# Nanobody variants against an anti-sigma factor antagonist

The target was an anti-sigma factor antagonist from Actinomycetes.

Target sequence: MTAIENADRPGRLSFAHHVVDGIRVVTMRGEIDHDVKDLFEEALLTGGDGAPPPRIVVDLGGVTFMDSSGINVLVAAHRRVSGERGWLRIAAAQESVLRVLQLVGVDTFIPCHPAIEQALSG

Starting nanobody, numbered sequentially along the chain: EVKLVESGGGLVQPGGSLRLSCAASGFTVSSADMGWYRQTPGKQRDLVADIDESGRLYYGDSVKGRFTISRDNTKNTVYLQMNSLKPEDTAVYYCAALVLLGILQEYWGQGTQVTVSS

A model of the two together, with the target as the first chain:
Amino acid sequence: MTAIENADRPGRLSFAHHVVDGIRVVTMRGEIDHDVKDLFEEALLTGGDGAPPPRIVVDLGGVTFMDSSGINVLVAAHRRVSGERGWLRIAAAQESVLRVLQLVGVDTFIPCHPAIEQALSG
Amino acid sequence: EVKLVESGGGLVQPGGSLRLSCAASGFTVSSADMGWYRQTPGKQRDLVADIDESGRLYYGDSVKGRFTISRDNTKNTVYLQMNSLKPEDTAVYYCAALVLLGILQEYWGQGTQVTVSS
């Protein structure tokens, strides 16, 4: 019986990260909702102890959907990173996701850039 | 309409304890990201502790193990229990909320002074 490998929705959200000049770039793919909230938060906050202060670019170029669960994770990550005198910036959000971020006003707290290169330079 | 009112600050000896309270109105604390910050003169505000709407906790390294953030949804209040206080904990402590009520907005209390000295 192979029921122990029941990952019935694999790949709904995946991520990878790398570092550019001390900035952690977290690249996300998939949909962000309640089911992957914990994974999204882990990707942003526990996936690397770079040099303080923490500087994070969240690349949303592969994210096709985000709801209030995703927004709450971004808010929490922003608060924690800013409290450590770092910053968090959003890059490459697709039109549908960017519109949600703008509608609720996330972009007034977290800079949203059209590309990773712009998010890296500020 | 949204208000955050801190209380519980004061003067305490090293090794002592204080409990700060942040009474919220205009929103439900369980639906918001609630945090405690502190600031000393000439320095930027530091995040001390945070509880998100899911109940996840964060503590700054210098307070981990000594401070506990909690919330009481029936009183709509967030607490910071501060134990084993040190002189370096002396600061103005602020309660802050980041609330999504249609639009994401940030709110701060006016602060409460904590002084740890012999």

Every structure and binding outcome here is a prediction from a modelled interface, not a measurement.

## The CDR2 and CDR3 contacts

The first variant combined S54W in CDR2 with L104F in CDR3 and was predicted to be strongly deleterious relative to the start. Binder S54 had hydrogen-bonded to target K37, while binder L104 lay against target V75, V106 and F109 and paired its backbone with that of target V104. The variant could not be placed reliably on the target. Either aromatic ring may have been too bulky, but their effects could not be separated.

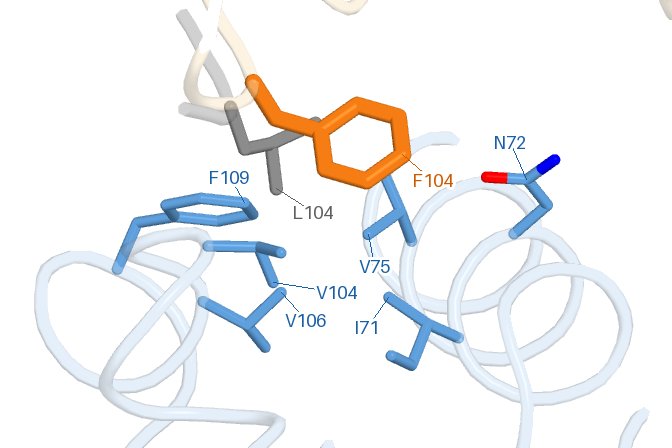
Binder L104F beside target V75, V104, V106 and F109, with the old side chain gray, the new one orange and target residues blue. Here and below, any dashes link polar atoms that lie close in one sampled model; the text counts only contacts that most of the models share.

R56S, in CDR2, was predicted to be neutral. The arginine had formed salt bridges with target D38 and E41, whereas the serine hydrogen-bonded to target R80 through both side chain and backbone. One set of polar contacts apparently compensated for the other, and the starting design remained the running best.

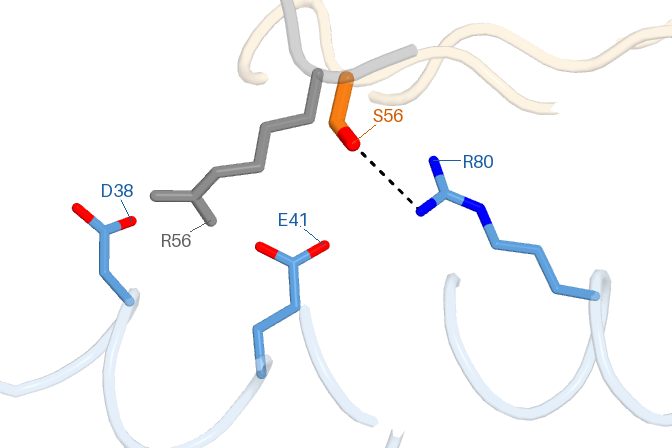
Binder R56S with target D38, E41 and R80.

Reversing a CDR2 charge with E53R was predicted to be deleterious. The glutamate had paired with target K37 and rested against target N72. No dependable arrangement emerged with arginine, so repulsion from that lysine is a plausible explanation but only an inference.

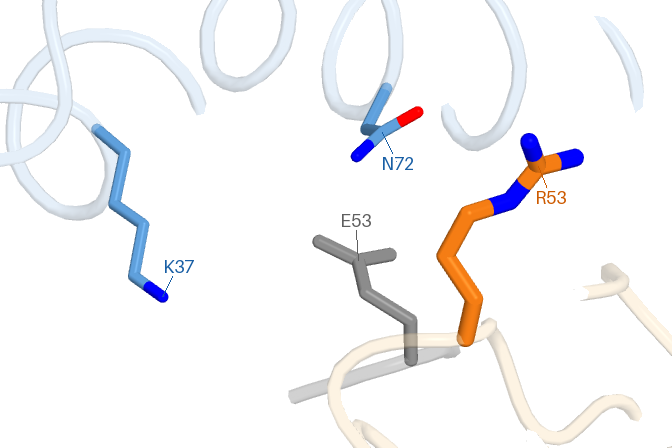
Binder E53R beside target K37 and N72.

The neighbouring reversal, D52K, was predicted to be strongly deleterious. Binder D52 touched target A76 and sat close to the like charge of target E41, so charge alone would have argued for lysine. Yet the modelled complex became uncertain, perhaps because the space against this helix suited only a short side chain.

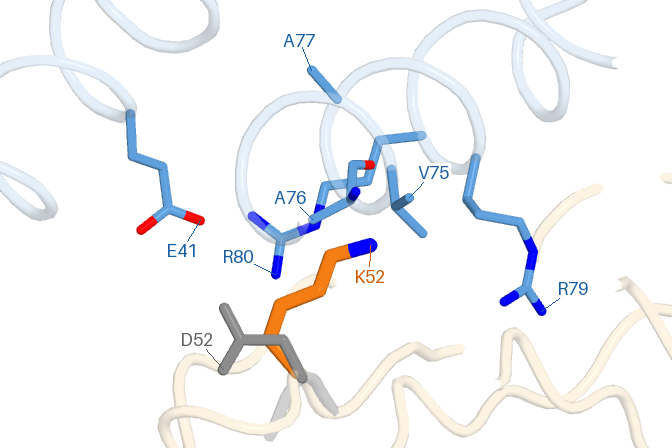
Binder D52K, laid onto the earlier design's pose, with target E41, A76, R79 and R80.

## CDR1 and CDR2 around target A76, R79 and R80

Pairing D33I in CDR1 with S54D in CDR2 gave a deleterious prediction. Binder D33 had held target R79 through a salt bridge, packing and a backbone hydrogen bond, and binder S54 had bonded to target K37. Isoleucine cannot form that salt bridge, but with two replacements and no trustworthy structure, the loss could not be assigned to either.

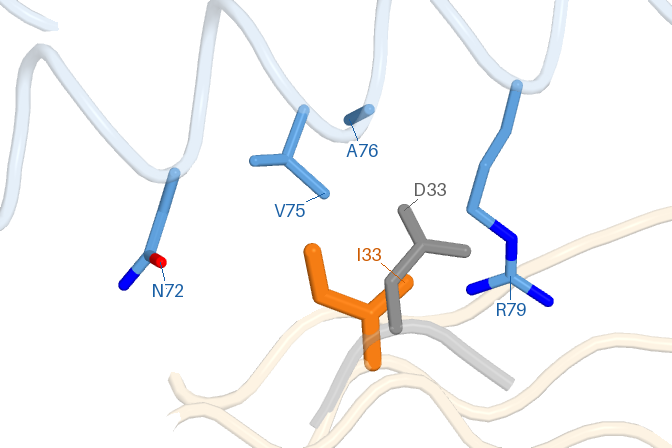
Binder D33I with target N72, V75, A76 and R79.

Back in CDR2, D52F was predicted to be strongly deleterious. Phenylalanine removed the like charge near target E41 and offered a nonpolar surface to target A76, but the nanobody found no well-defined position. Together with the lysine result, this suggested that size mattered more here than relief of charge repulsion.

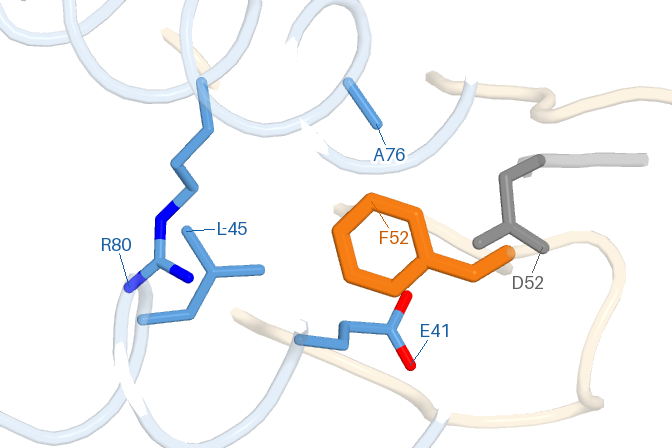
Binder D52F among target E41, L45, A76 and R80.

For G35Y in CDR1, the prediction was strongly deleterious. The glycine had only grazed target R79, and the tyrosine variant gave no reliable complex. A glycine with little contact can still matter by leaving room, and a ring here may have crowded that arginine or the nanobody's own side chains.

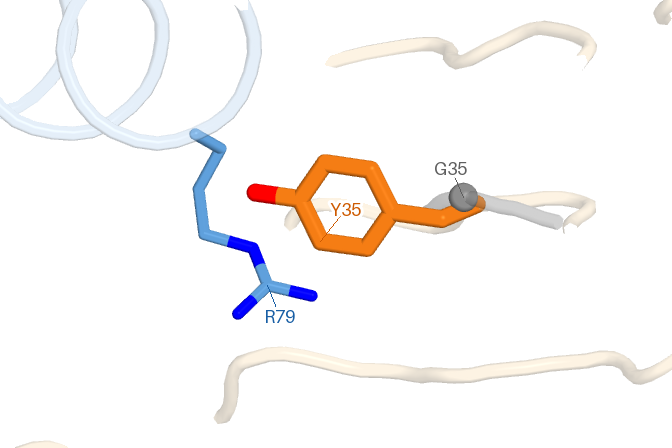
Binder G35Y next to target R79.

Two conservative CDR2 replacements, D50E and E53Q, were together predicted to be strongly deleterious. Binder D50 had formed a salt bridge with target R80, as had binder E53 with target K37. One replacement lengthened an acid and the other removed a charge. The variant's placement was too uncertain to show which mattered.

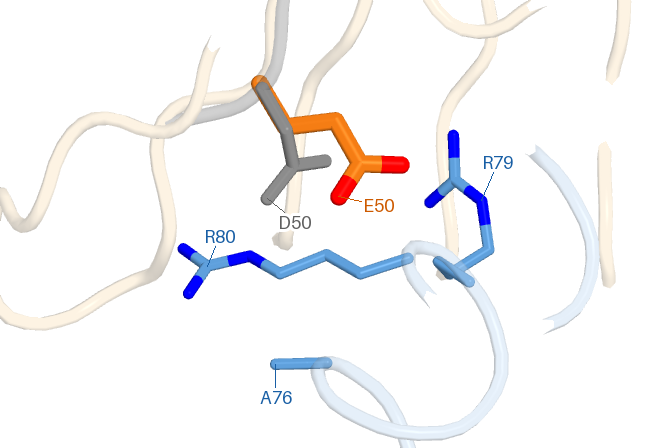
Binder D50E, laid onto the earlier design's pose, with target A76, R79 and R80.

## The CDR3 tip and the charged patch

I103R, in CDR3, was predicted to be beneficial and became the running best. The isoleucine had simply leaned on target V104. Arginine kept that contact and added a hydrogen bond to the backbone of target L103. Its aliphatic stem and polar tip probably suited this helix end, where backbone carbonyls tend to be available.

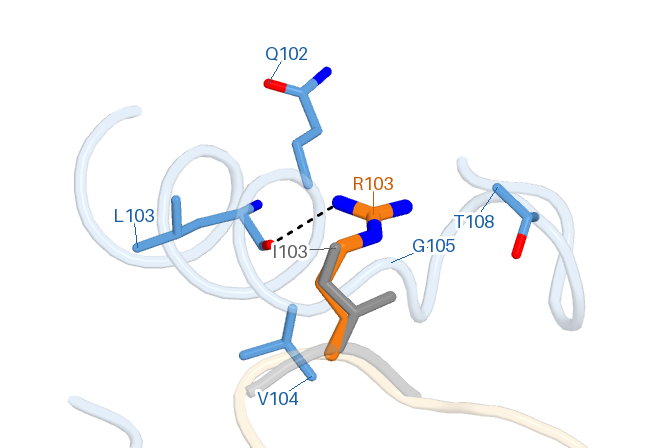
Binder I103R with target Q102, L103, V104 and G105.

On that background, D33Y in CDR1 was predicted to be deleterious. Tyrosine lay against target A76 and R79 but gave up the aspartate's salt bridge and backbone hydrogen bond to R79. Binder Y37 also lost its packing against that arginine. Binder E106 gained a salt bridge to target R79 and binder D50 packed against target R80, but these apparently did not make up the difference.

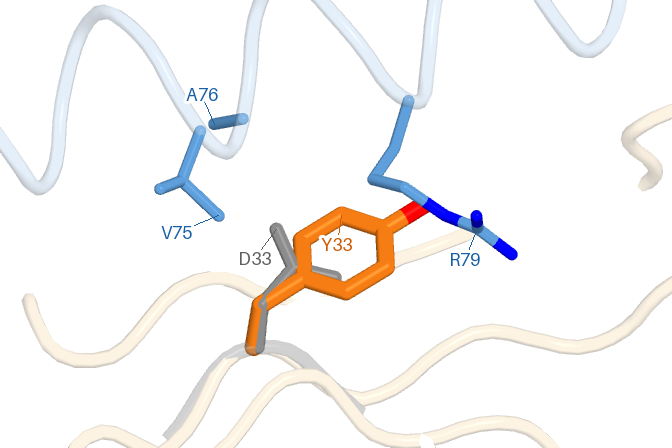
Binder D33Y against target V75, A76 and R79.

The CDR2 replacement R56S, now in the presence of I103R, was again predicted to be neutral. Salt bridges to target D38 and E41 gave way to a backbone hydrogen bond with target R80, suggesting that those ion pairs contributed little overall. The running best kept its arginine.

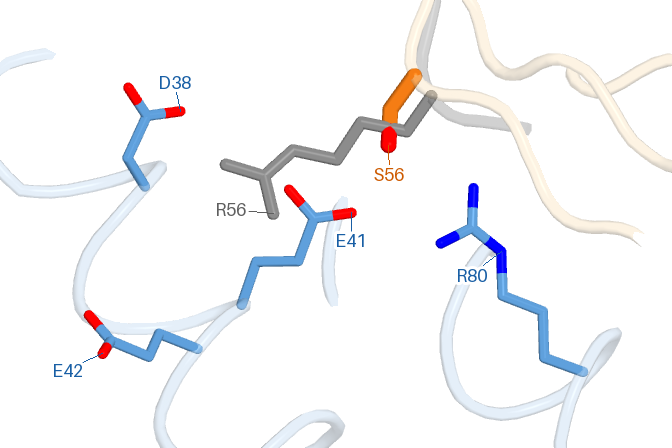
Binder R56S with target D38, E41, E42 and R80.

L100I in CDR3 was predicted to be beneficial and was carried forward with I103R. Both isomers touched target V104, but binder R103 now also hydrogen-bonded to the backbone of target Q102. The beta-branched isoleucine may have helped indirectly, by settling the loop so that the arginine reached another carbonyl.

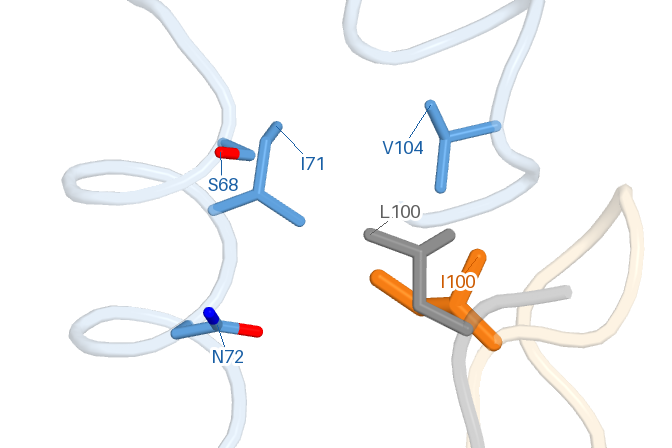
Binder L100I with target S68, I71, N72 and V104.

## The hydrophobic patch and the CDR2 flank

Introducing two tyrosines, D50Y in CDR2 and G102Y in CDR3, was predicted to be strongly deleterious. In the running best, binder D50 formed a salt bridge with target R79, and binder G102 just brushed target L103 and V104. The variant had no convincing binding geometry. Loss of the acid, loss of glycine's backbone freedom or the added bulk could each have contributed.

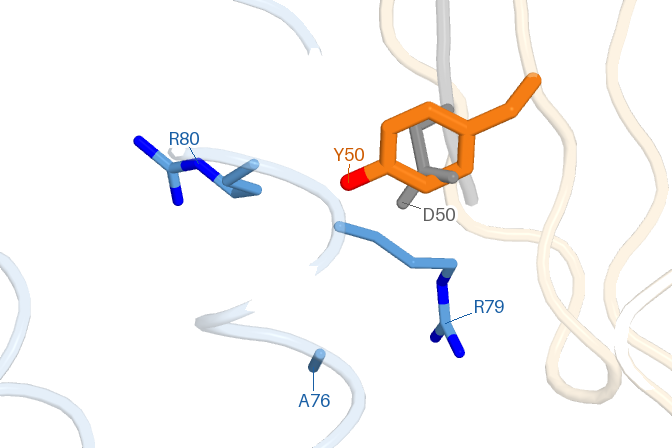
Binder D50Y beside target A76, R79 and R80.

L98F, at the base of CDR3, drew a strongly deleterious prediction. Leucine had nestled against target V75 and F109, whereas phenylalanine met target R79 instead. In the binder framework, Y37 lost its hydrogen bond and packing with target R79, and L47 lost contact with target G83. Although binder E53 gained a hydrogen bond to target N72, the larger ring seemed to disturb the surrounding fit.

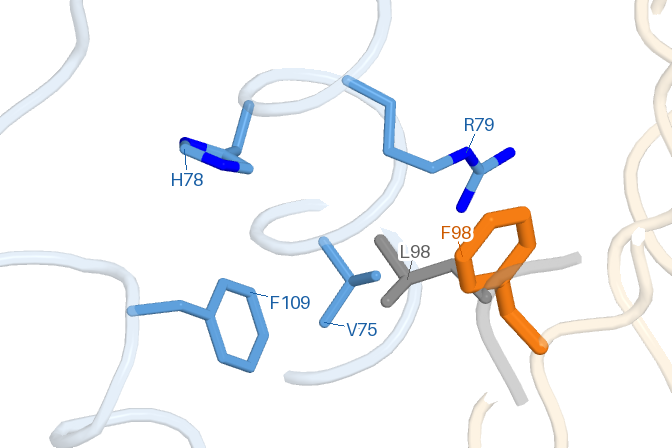
Binder L98F with target V75, H78, R79 and F109.

The CDR2 pair E53V and Y58K was predicted to be strongly deleterious. Binder E53 had contacted target K37 and N72, while binder Y58 lay across target R80 and E84 and hydrogen-bonded to the latter. No reliable complex was obtained. Exchanging the ring for a positive charge beside target R80 was a plausible cost, though Y58K was never tested alone.

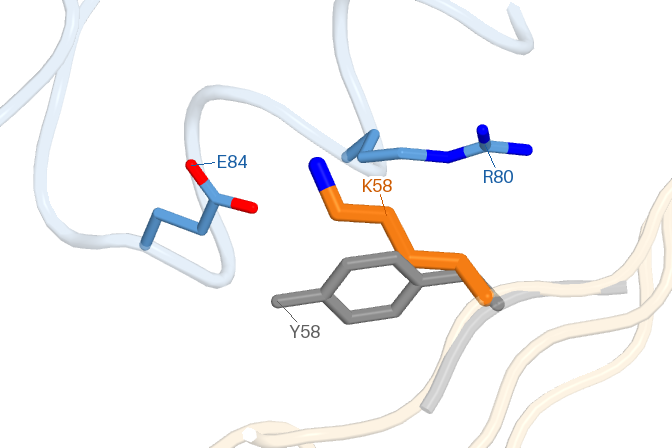
Binder Y58K, laid onto the earlier design's pose, with target R80 and E84.

In CDR3, R103E with L104Q was predicted to be strongly deleterious. Glutamate cannot donate the hydrogen bonds that arginine had made to the backbone of target Q102 and L103. Glutamine would put a polar amide where leucine had met target V75, V106 and F109. Either could explain the result, and the model was too uncertain to distinguish them.

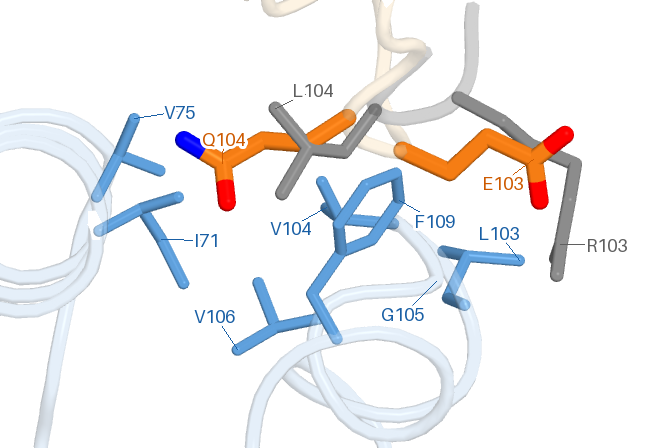
Binder R103E and L104Q, laid onto the earlier design's pose, with target V75, L103, V104, V106 and F109.

Shortening two leucines, with L57V in CDR2 and L104V in CDR3, was predicted to be strongly deleterious. Binder residue 57 scarcely reached target R80 in either form. The new CDR3 valine kept its backbone pairing with target V104 and its contact with target F109, but no longer reached target V75 or V106. Binder D50, L98 and I100 also lost contacts with target R79, F109 and V104, respectively, while binder E53 gained a hydrogen bond to target N72. This pointed to an underfilled hydrophobic patch, although neither replacement was isolated.

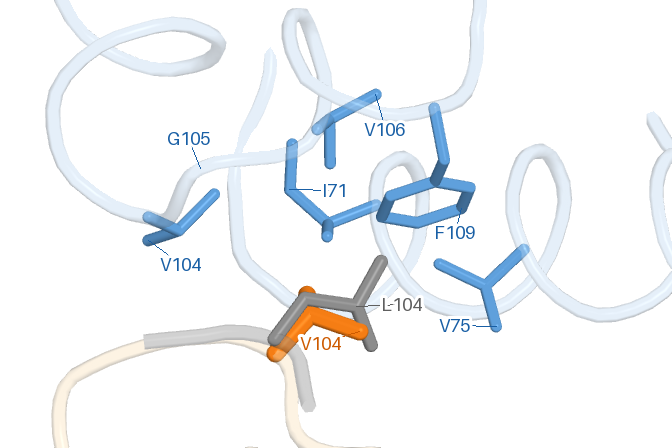
Binder L104V with target V75, V104, V106 and F109.

Combining E53V and R56S in CDR2 was predicted to be beneficial, and both entered the running best. Valine gave up the salt bridge to target K37 but still touched target N72. Serine traded the salt bridge with target E41 for hydrogen bonds to target E41 and R80. In the binder framework, R45 gained a backbone hydrogen bond to target R85 and L47 settled against target R79 and R80, while D33 in CDR1 lost its packing against R79. Since R56S alone had been neutral on earlier backgrounds, the gain may have come from the valine or from the combination, with smaller side chains perhaps letting the nanobody sit closer.

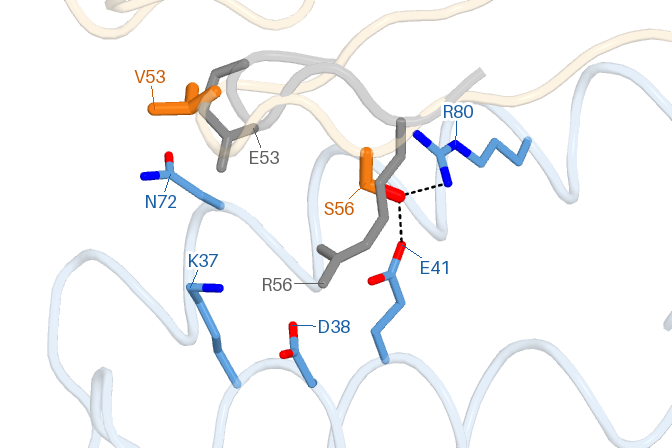
Binder E53V and R56S with target K37, D38, E41, N72 and R80.

Y58K in CDR2 together with L98M in CDR3 was predicted to be strongly deleterious. The tyrosine had covered target R80 and E84, and the leucine had fitted against target V75, R79 and F109. With two flexible chains in their place, the binding mode was left unresolved. Both variants carrying Y58K fared badly, which cast suspicion on it without clearing the methionine.

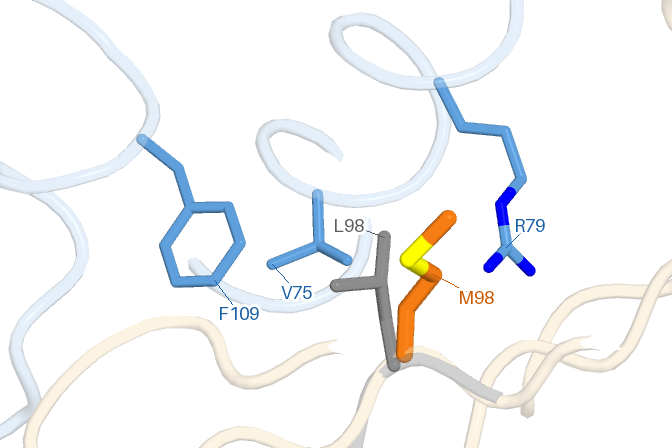
Binder L98M, laid onto the earlier design's pose, with target V75, R79 and F109.

## The interface as a whole

The best design overall carried E53V, R56S, L100I and I103R, a set predicted to be strongly beneficial relative to the start.

Final sequence: EVKLVESGGGLVQPGGSLRLSCAASGFTVSSADMGWYRQTPGKQRDLVADIDVSGSLYYGDSVKGRFTISRDNTKNTVYLQMNSLKPEDTAVYYCAALVILGRLQEYWGQGTQVTVSS

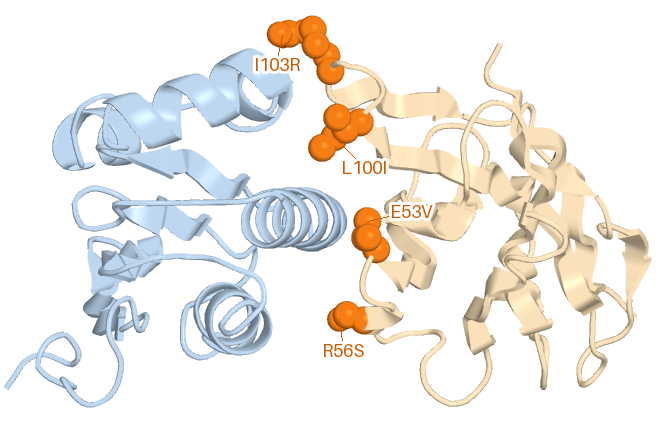
The whole final complex, with the target pale blue, the binder pale orange and the side chains at E53V, R56S, L100I and I103R as orange spheres.

The predictions favored a binder that met target R79 and R80 with short acids, D33 and D50, and laid Y58 across target R80 and E84. Binder framework residues Y37 and Q44 through L47 extended the contact from target R79 to R85, although they were never varied.

On the hydrophobic side, the predictions favored leucines at binder positions 98 and 104 against the patch formed by target V75, V106 and F109. They also favored isoleucine at binder position 100 and arginine at 103, which could pack against target V104 while donating hydrogen bonds to the nearby backbone. At the CDR2 edge, the salt bridges to target K37, D38 and E41 were dispensable, and the compact binder pair V53 and S56 was preferred.

The predictions argued against large side chains at binder positions 35 and 52, aromatic rings at 33 and 98, and arginine at 53. Every variant that altered binder D50, Y58 or L104 also fared much worse, though always alongside a second replacement, so the cautious choice is to keep all three.